# Interface edits in a minibinder against D-dopachrome decarboxylase

The surface of D-dopachrome decarboxylase covered by this 76-residue minibinder was formed from loops and helices, and combined charged side chains, exposed backbone and hydrophobic patches. All structures and binding outcomes described here were computed predictions, not measurements.

Target sequence: MPFVELDTSLPAGRVPAGLEKRLCAATAAILSKPEDRVNVTVRSGLAMVVNGSAEPSAQLLVSSIGVVGTAEENRGHSARFFEFLTKELDLAEDRIMIRFFPLERWQIGKKGTVMTFL

Starting binder: PPSPSQIRRAFRSLRDLVEAALEQDRRRGRPLSPRELGELILRRARRLLLEDFNFSPEDAERVIARFFRESARRSQ

In the binder's first helix, Gln6 and Arg9 engaged target Glu73, Arg12 and Ser13 engaged target Glu104, and Ala20 and Gln24 rested against target Phe117. The second helix presented Glu51 and Asp52 to the target's basic Lys33, Arg37 and Arg105. Each trial edited the best binder so far, termed the parent, and was compared with it.

## Trial 1: Ser5Ala and Arg9Asn

Ser5Ala and Arg9Asn were tried in the first helix, and modelled binding rose. Arg9 had formed a salt bridge with target Glu73, hydrogen-bonded to the backbone of target Gly66 and lain against target Gly69. Asn9 instead bonded to the Gly69 backbone, while position 5 grazed target Thr70 before and after. A short amide may have suited this glycine-rich loop, although neither edit was tested alone. Both were carried forward.

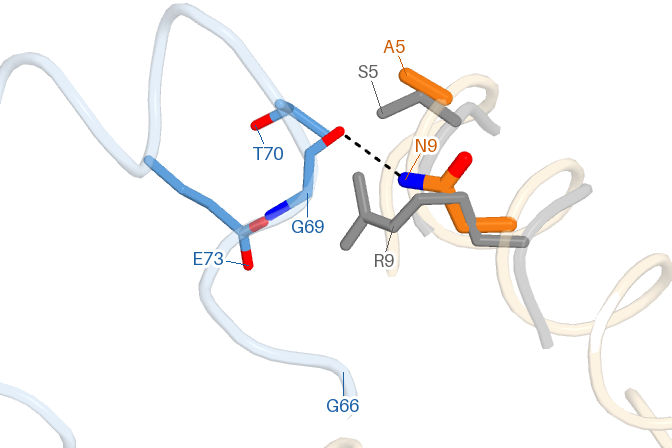
Arg9Asn and Ser5Ala beside target Gly66, Gly69, Thr70 and Glu73, with old side chains gray, new ones orange and target residues blue. Dashes in these pictures mark polar contacts in a single prediction; some don't hold up in repeat predictions, and the text doesn't count them.

## Trial 2: Ala5Ser and Phe53Trp

In silico, Ala5Ser with Phe53Trp lowered affinity sharply, and the parent was retained. The restored serine still brushed target Thr70, and Trp53, ending the second helix, lay against target Gly66 as phenylalanine had. These contacts did not explain the loss, though the larger indole may have fitted poorly against the loop.

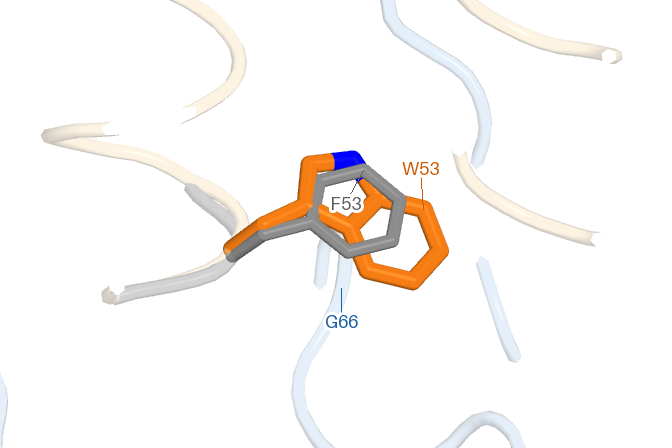
Phe53Trp beside target Gly66.

## Trial 3: Asp16Glu and Leu17Ile

When Asp16Glu and Leu17Ile were put into the first helix, predicted affinity rose. Asp16 had leaned on target Trp106 with its charge close to the likewise negative target Glu104. Glu16 kept the tryptophan contact without that close approach, perhaps because its extra methylene let the carboxylate turn away. Ile17 lightly touched target Arg105 and Thr116, whereas leucine had made no stable contact. Either edit could have contributed, and both were kept.

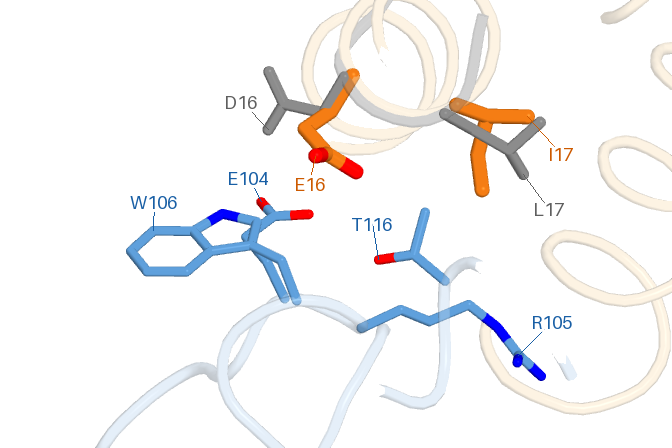
Asp16Glu and Leu17Ile with target Glu104, Arg105, Trp106 and Thr116.

## Trial 4: Asn9Gln and Ala20Tyr

The predicted affinity of the Asn9Gln and Ala20Tyr variant came out far behind the parent's, and the pair was discarded. Asn9 had bonded to the backbone of target Gly69, and Ala20 had sat against target Phe117. The variant could not be placed reliably, so crowding of Phe117 by the tyrosine remained a conjecture.

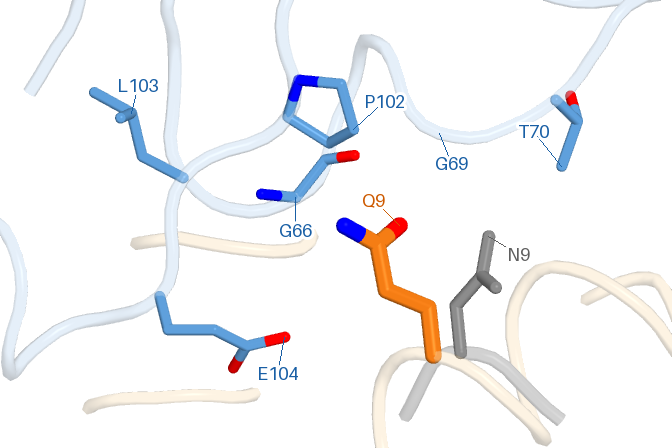
Asn9Gln near target Gly66, Gly69, Thr70 and Glu104.

## Trial 5: Arg66Glu and Ser75Asp

Arg66Glu and Ser75Asp were tried in the third helix, and modelled binding held steady. Neither position engaged the target before or after, which probably explained the tolerance of added negative charge. Elsewhere, binder Glu16 exchanged packing against target Trp106 for a hydrogen bond and came up against the like-charged target Glu104. The parent stood.

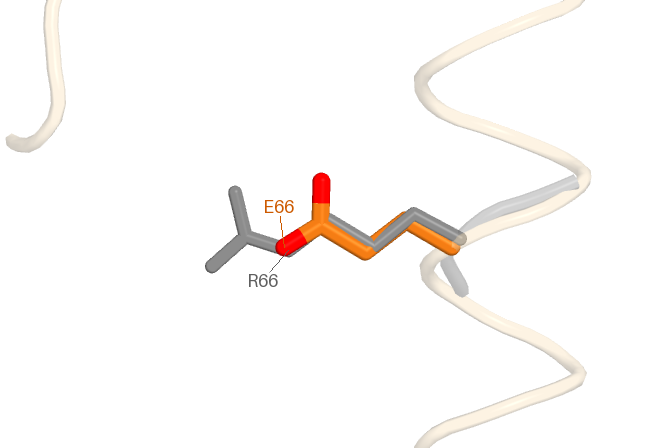
Arg66Glu, with no target residue near enough to draw.

## Trial 6: Arg47Tyr and Asp52Met

In silico, the second-helix edits Arg47Tyr and Asp52Met greatly reduced affinity, and neither was kept. Arg47 had lain against target Arg105 and Leu118, bonding to the latter's backbone. Asp52 had formed a salt bridge with target Arg105, touched target Ile65 and bonded through its own backbone to target Lys33. No dependable binding geometry emerged, plausibly because neutral methionine could not replace the salt bridge.

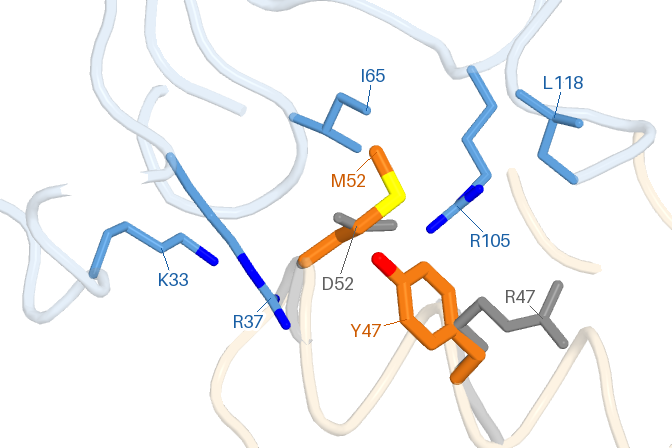
Asp52Met and Arg47Tyr overlaid on the parent's pose, with target Lys33, Arg37, Ile65, Arg105 and Leu118.

## Trial 7: Leu50Val and Ser71Leu

When Leu50Val and Ser71Leu were introduced, predicted affinity held. These positions, in the second and third helices respectively, made no lasting target contact in either form. Binder Arg47 lost its packing against target Leu118 at no evident cost, and the parent remained in place.

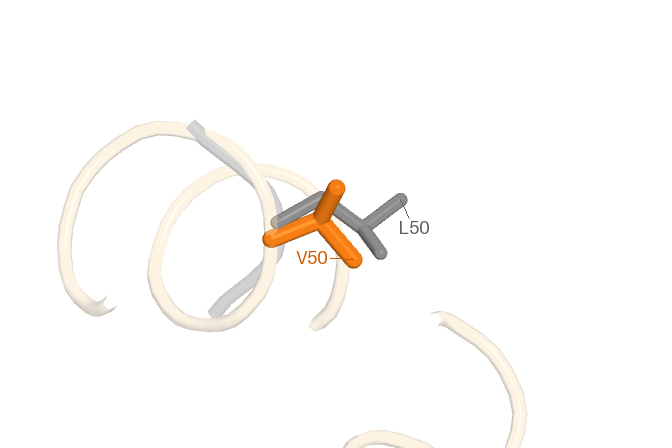
Leu50Val, with no target residue within drawing range.

## Trial 8: Ala21Ser and Arg47Ser

Set against the parent, the Ala21Ser and Arg47Ser variant came out ahead in predicted affinity. Position 21, in the first helix, stayed out of contact. Ser47 gave up arginine's contacts with target Leu118 but hydrogen-bonded to target Arg105 through both backbone and side chain. Replacing a positive charge beside Arg105 with a hydroxyl may have helped, though this edit was not isolated. Binder Asn9 lost its bond to target Gly69. Both edits entered the parent.

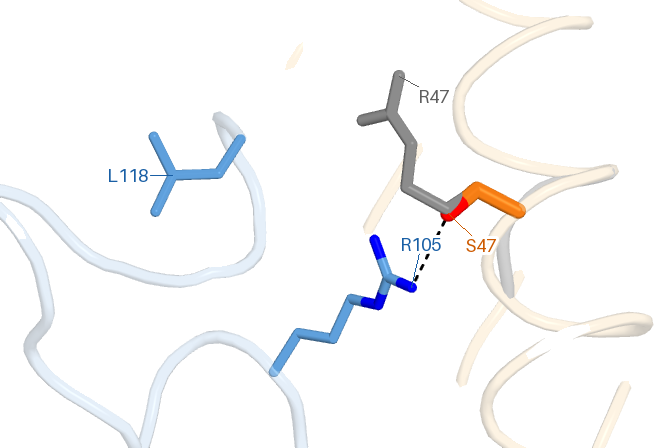
Arg47Ser beside target Arg105 and Leu118.

## Trial 9: Glu23Ala and Ser47Arg

Glu23Ala and Ser47Arg were tried, and modelled binding stayed about level, leaving the parent unchanged. First-helix position 23 had no steady partner either way. Arg47 traded serine's hydrogen bonds for packing against target Arg105 and its former hold on target Leu118, while binder Asn9 regained its bond to target Gly69. Both residues therefore seemed workable at position 47, which cautioned against crediting serine alone for the preceding gain.

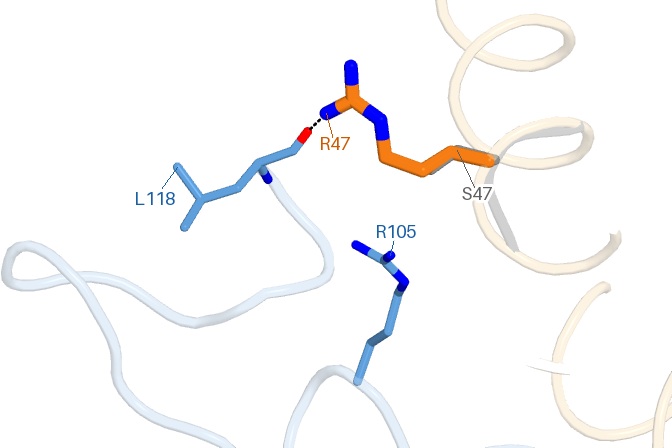
Ser47Arg beside target Arg105 and Leu118.

## Trial 10: Arg44Thr and Asp52Phe

Arg44Thr with Asp52Phe was computed to lower affinity steeply, and was set aside. In the parent's second helix, Arg44 had rested on target Phe117 and Asp52 had paired with target Arg105. The variant's placement was uncertain, but shortening the former residue or exchanging the latter's charge for a ring could each have been costly.

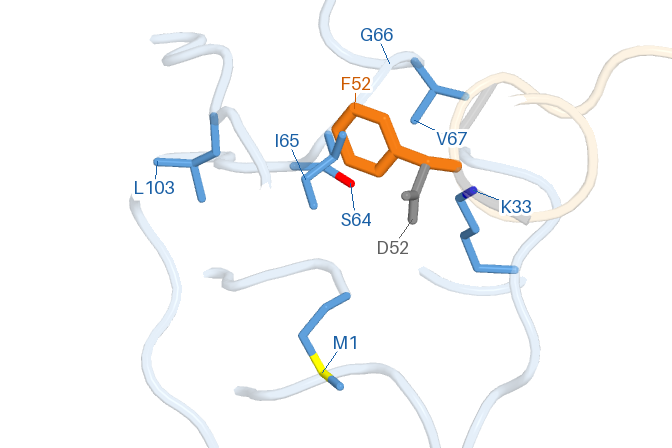
Asp52Phe overlaid on the parent's pose, near target Met1, Lys33, Ile65 and Gly66.

## Trial 11: Arg12Gln and Glu16Ala

With Arg12Gln and Glu16Ala in the first helix, predicted affinity was essentially unchanged. The salt bridge from Arg12 to target Glu104 gave way to a glancing contact, and position 16 still only skimmed target Trp106. That bridge appeared dispensable, at least when the neighbouring acid was removed with it. Neither edit was adopted.

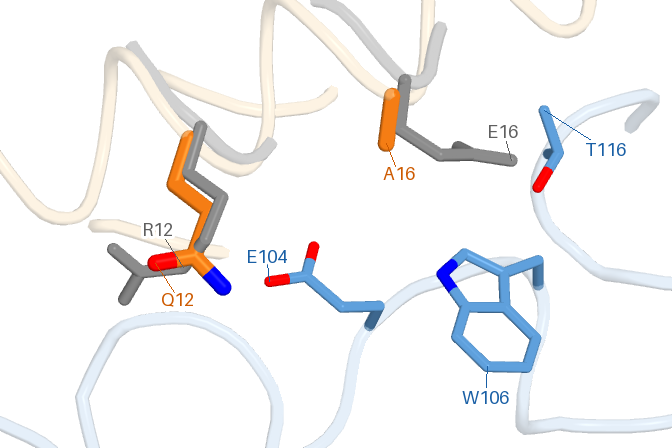
Glu16Ala and Arg12Gln with target Glu104, Trp106 and Thr116.

## Trial 12: Ile17Gln and Asp52Val

The Ile17Gln and Asp52Val variant fell far behind the parent in predicted affinity and was dropped. No credible complex was obtained. Ile17 had only brushed target Arg105 and Thr116, but a polar replacement might have disturbed the binder's own packing. Valine, close to aspartate in size, suggested that losing the charge facing Arg105 could matter even without much added bulk.

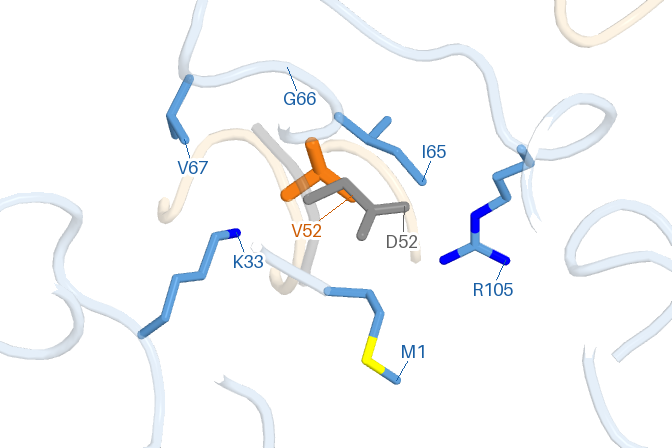
Asp52Val overlaid on the parent's pose, near target Lys33, Ile65 and Arg105.

## Trial 13: Ser13Pro and Leu48Phe

Ser13Pro and Leu48Phe were tried; modelled binding dropped heavily, and the parent was kept. Ser13 had hydrogen-bonded to target Glu104, and second-helix Leu48 had pressed against target Arg105. The new contacts could not be established. Proline lacks the hydroxyl and may have distorted the first helix, while phenylalanine may have crowded Arg105.

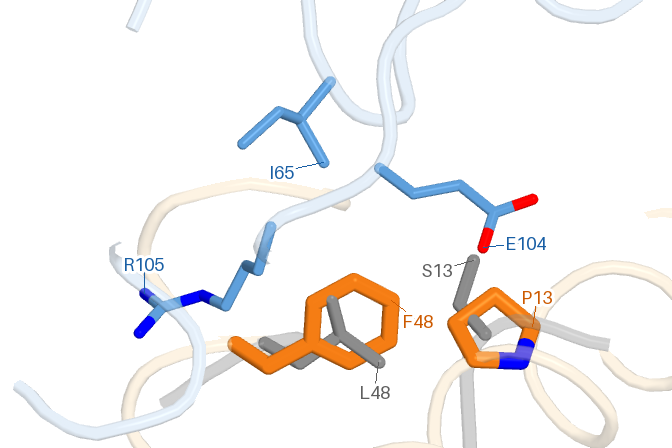
Leu48Phe and Ser13Pro with target Ile65, Glu104 and Arg105.

## Trial 14: Asp52Tyr and Asn54His

In silico, Asp52Tyr with Asn54His weakened affinity severely, and neither was retained. Asn54, in the loop after the second helix, had hydrogen-bonded to target Lys33 and the backbone of target Leu31 and Ser32. The variant had no trustworthy orientation, possibly because it disrupted both this network and the salt bridge to target Arg105.

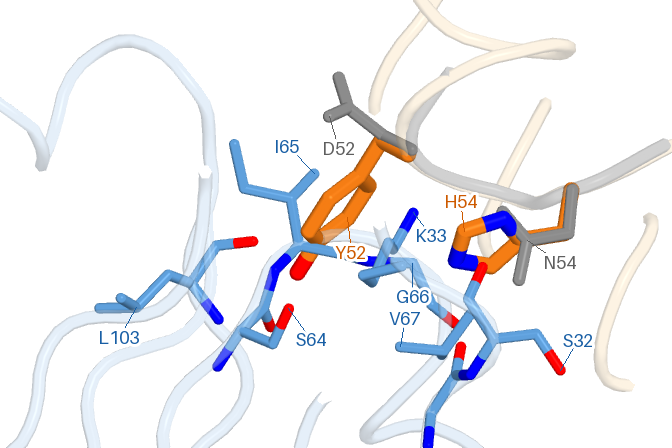
Asp52Tyr and Asn54His overlaid on the parent's pose, near target Leu31, Ser32, Lys33 and Ile65.

## Trial 15: Gln6His and Asn54Tyr

When Gln6His and Asn54Tyr were put into the binder, predicted affinity fell sharply, and the parent stood. Gln6 had touched and hydrogen-bonded to target Glu73, while Asn54 had held the target loop around Ser32. Tyrosine may have been unable to reproduce the compact amide's bonds, but without a reliable structure the cause stayed open.

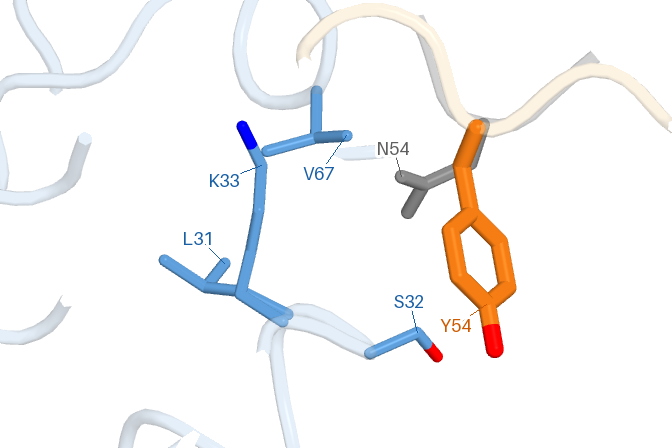
Asn54Tyr with target Leu31, Ser32, Lys33 and Val67.

## Trial 16: Gln24Lys and Asp52Trp

The computed affinity of the Gln24Lys and Asp52Trp variant came out far below the parent's, and both edits were discarded. Gln24 had lain against target Phe117, and Asp52 against target Ile65. The variant's position was unresolved, but tryptophan, like the earlier replacements at 52, removed the carboxylate facing target Arg105, a likely shared cause.

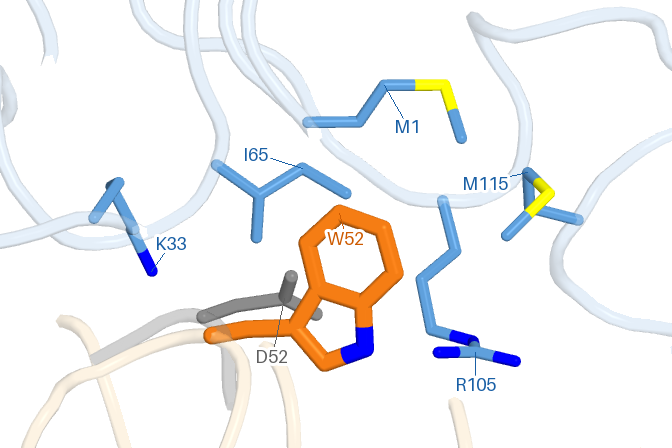
Asp52Trp with target Met1, Lys33, Ile65, Arg105 and Met115.

## Trial 17: Phe53Tyr and Asn54Tyr

Phe53Tyr and Asn54Tyr were tried, and modelled binding dropped steeply. Tyr53 preserved the contact with target Gly66, but Tyr54 merely rested on target Ser32, without asparagine's hydrogen bonds to that loop. Binder Ala5 also lost its packing against target Thr70. The missing bonds offered the simplest explanation, although the added hydroxyl at 53 could have contributed. The parent was retained.

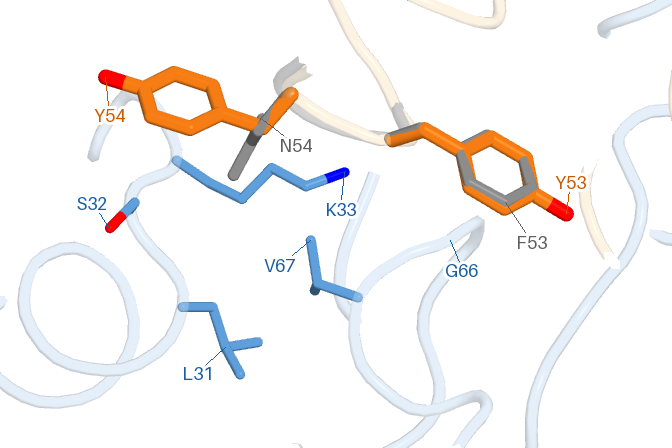
Asn54Tyr and Phe53Tyr with target Leu31, Ser32, Lys33, Gly66 and Val67.

## Trial 18: Gln6His and Glu16Leu

In silico, Gln6His with Glu16Leu left affinity about the same, and the parent was not replaced. His6 kept the hydrogen bond to target Glu73, though not the packing. Leu16 lay against target Glu104, whereas glutamate had grazed target Trp106, and binder Asn9 recovered its bond to target Gly69. The tolerance of histidine here pointed to Asn54Tyr as the likelier cause of the loss in trial 15.

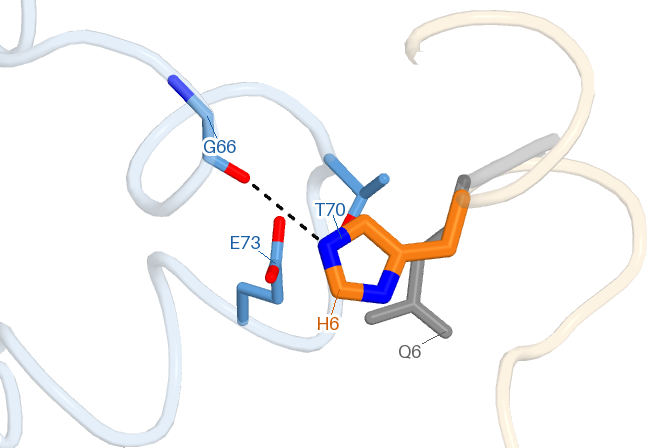
Gln6His with target Gly66, Thr70 and Glu73.

## The final design and the target's preferences

The best design was that of trial 8, carrying Ser5Ala, Arg9Asn, Asp16Glu, Leu17Ile, Ala21Ser and Arg47Ser. Its interface was modelled with confidence, and its predicted binding far exceeded the starting binder's.

Final binder: PPSPAQIRNAFRSLREIVEASLEQDRRRGRPLSPRELGELILRRARSLLLEDFNFSPEDAERVIARFFRESARRSQ

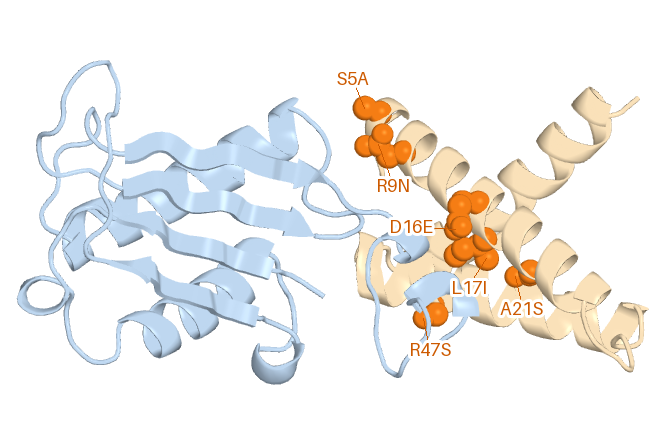
The final complex, with the target pale blue, the binder pale orange and side chains differing from the start as orange spheres.

The predictions most consistently favored preserving the end of the binder's second helix and the following loop: a short acid at 52 for target Arg105, phenylalanine at 53 against target Gly66, and asparagine at 54 for the target loop from Leu31 to Lys33. Every variant with a hydrophobic or aromatic residue at 52, a larger aromatic at 53 or a ring at 54 fared far worse, although each carried a second edit. Binder Glu51, paired with target Arg37, went untested.

More tentatively, they favored keeping binder Ala20, Gln24 and Arg44 around target Phe117, Leu48 against target Arg105 and Ser13 beside target Glu104, with a hydrogen-bond donor at 6 for target Glu73. Added bulk at 20 or 48 and proline at 13 appeared best avoided. Gains accompanied a short amide at 9 and the easing of like-charge encounters near target Glu104 and Arg105, yet binder positions 12, 16 and 47 accepted varied chemistry, as did the third-helix positions tested.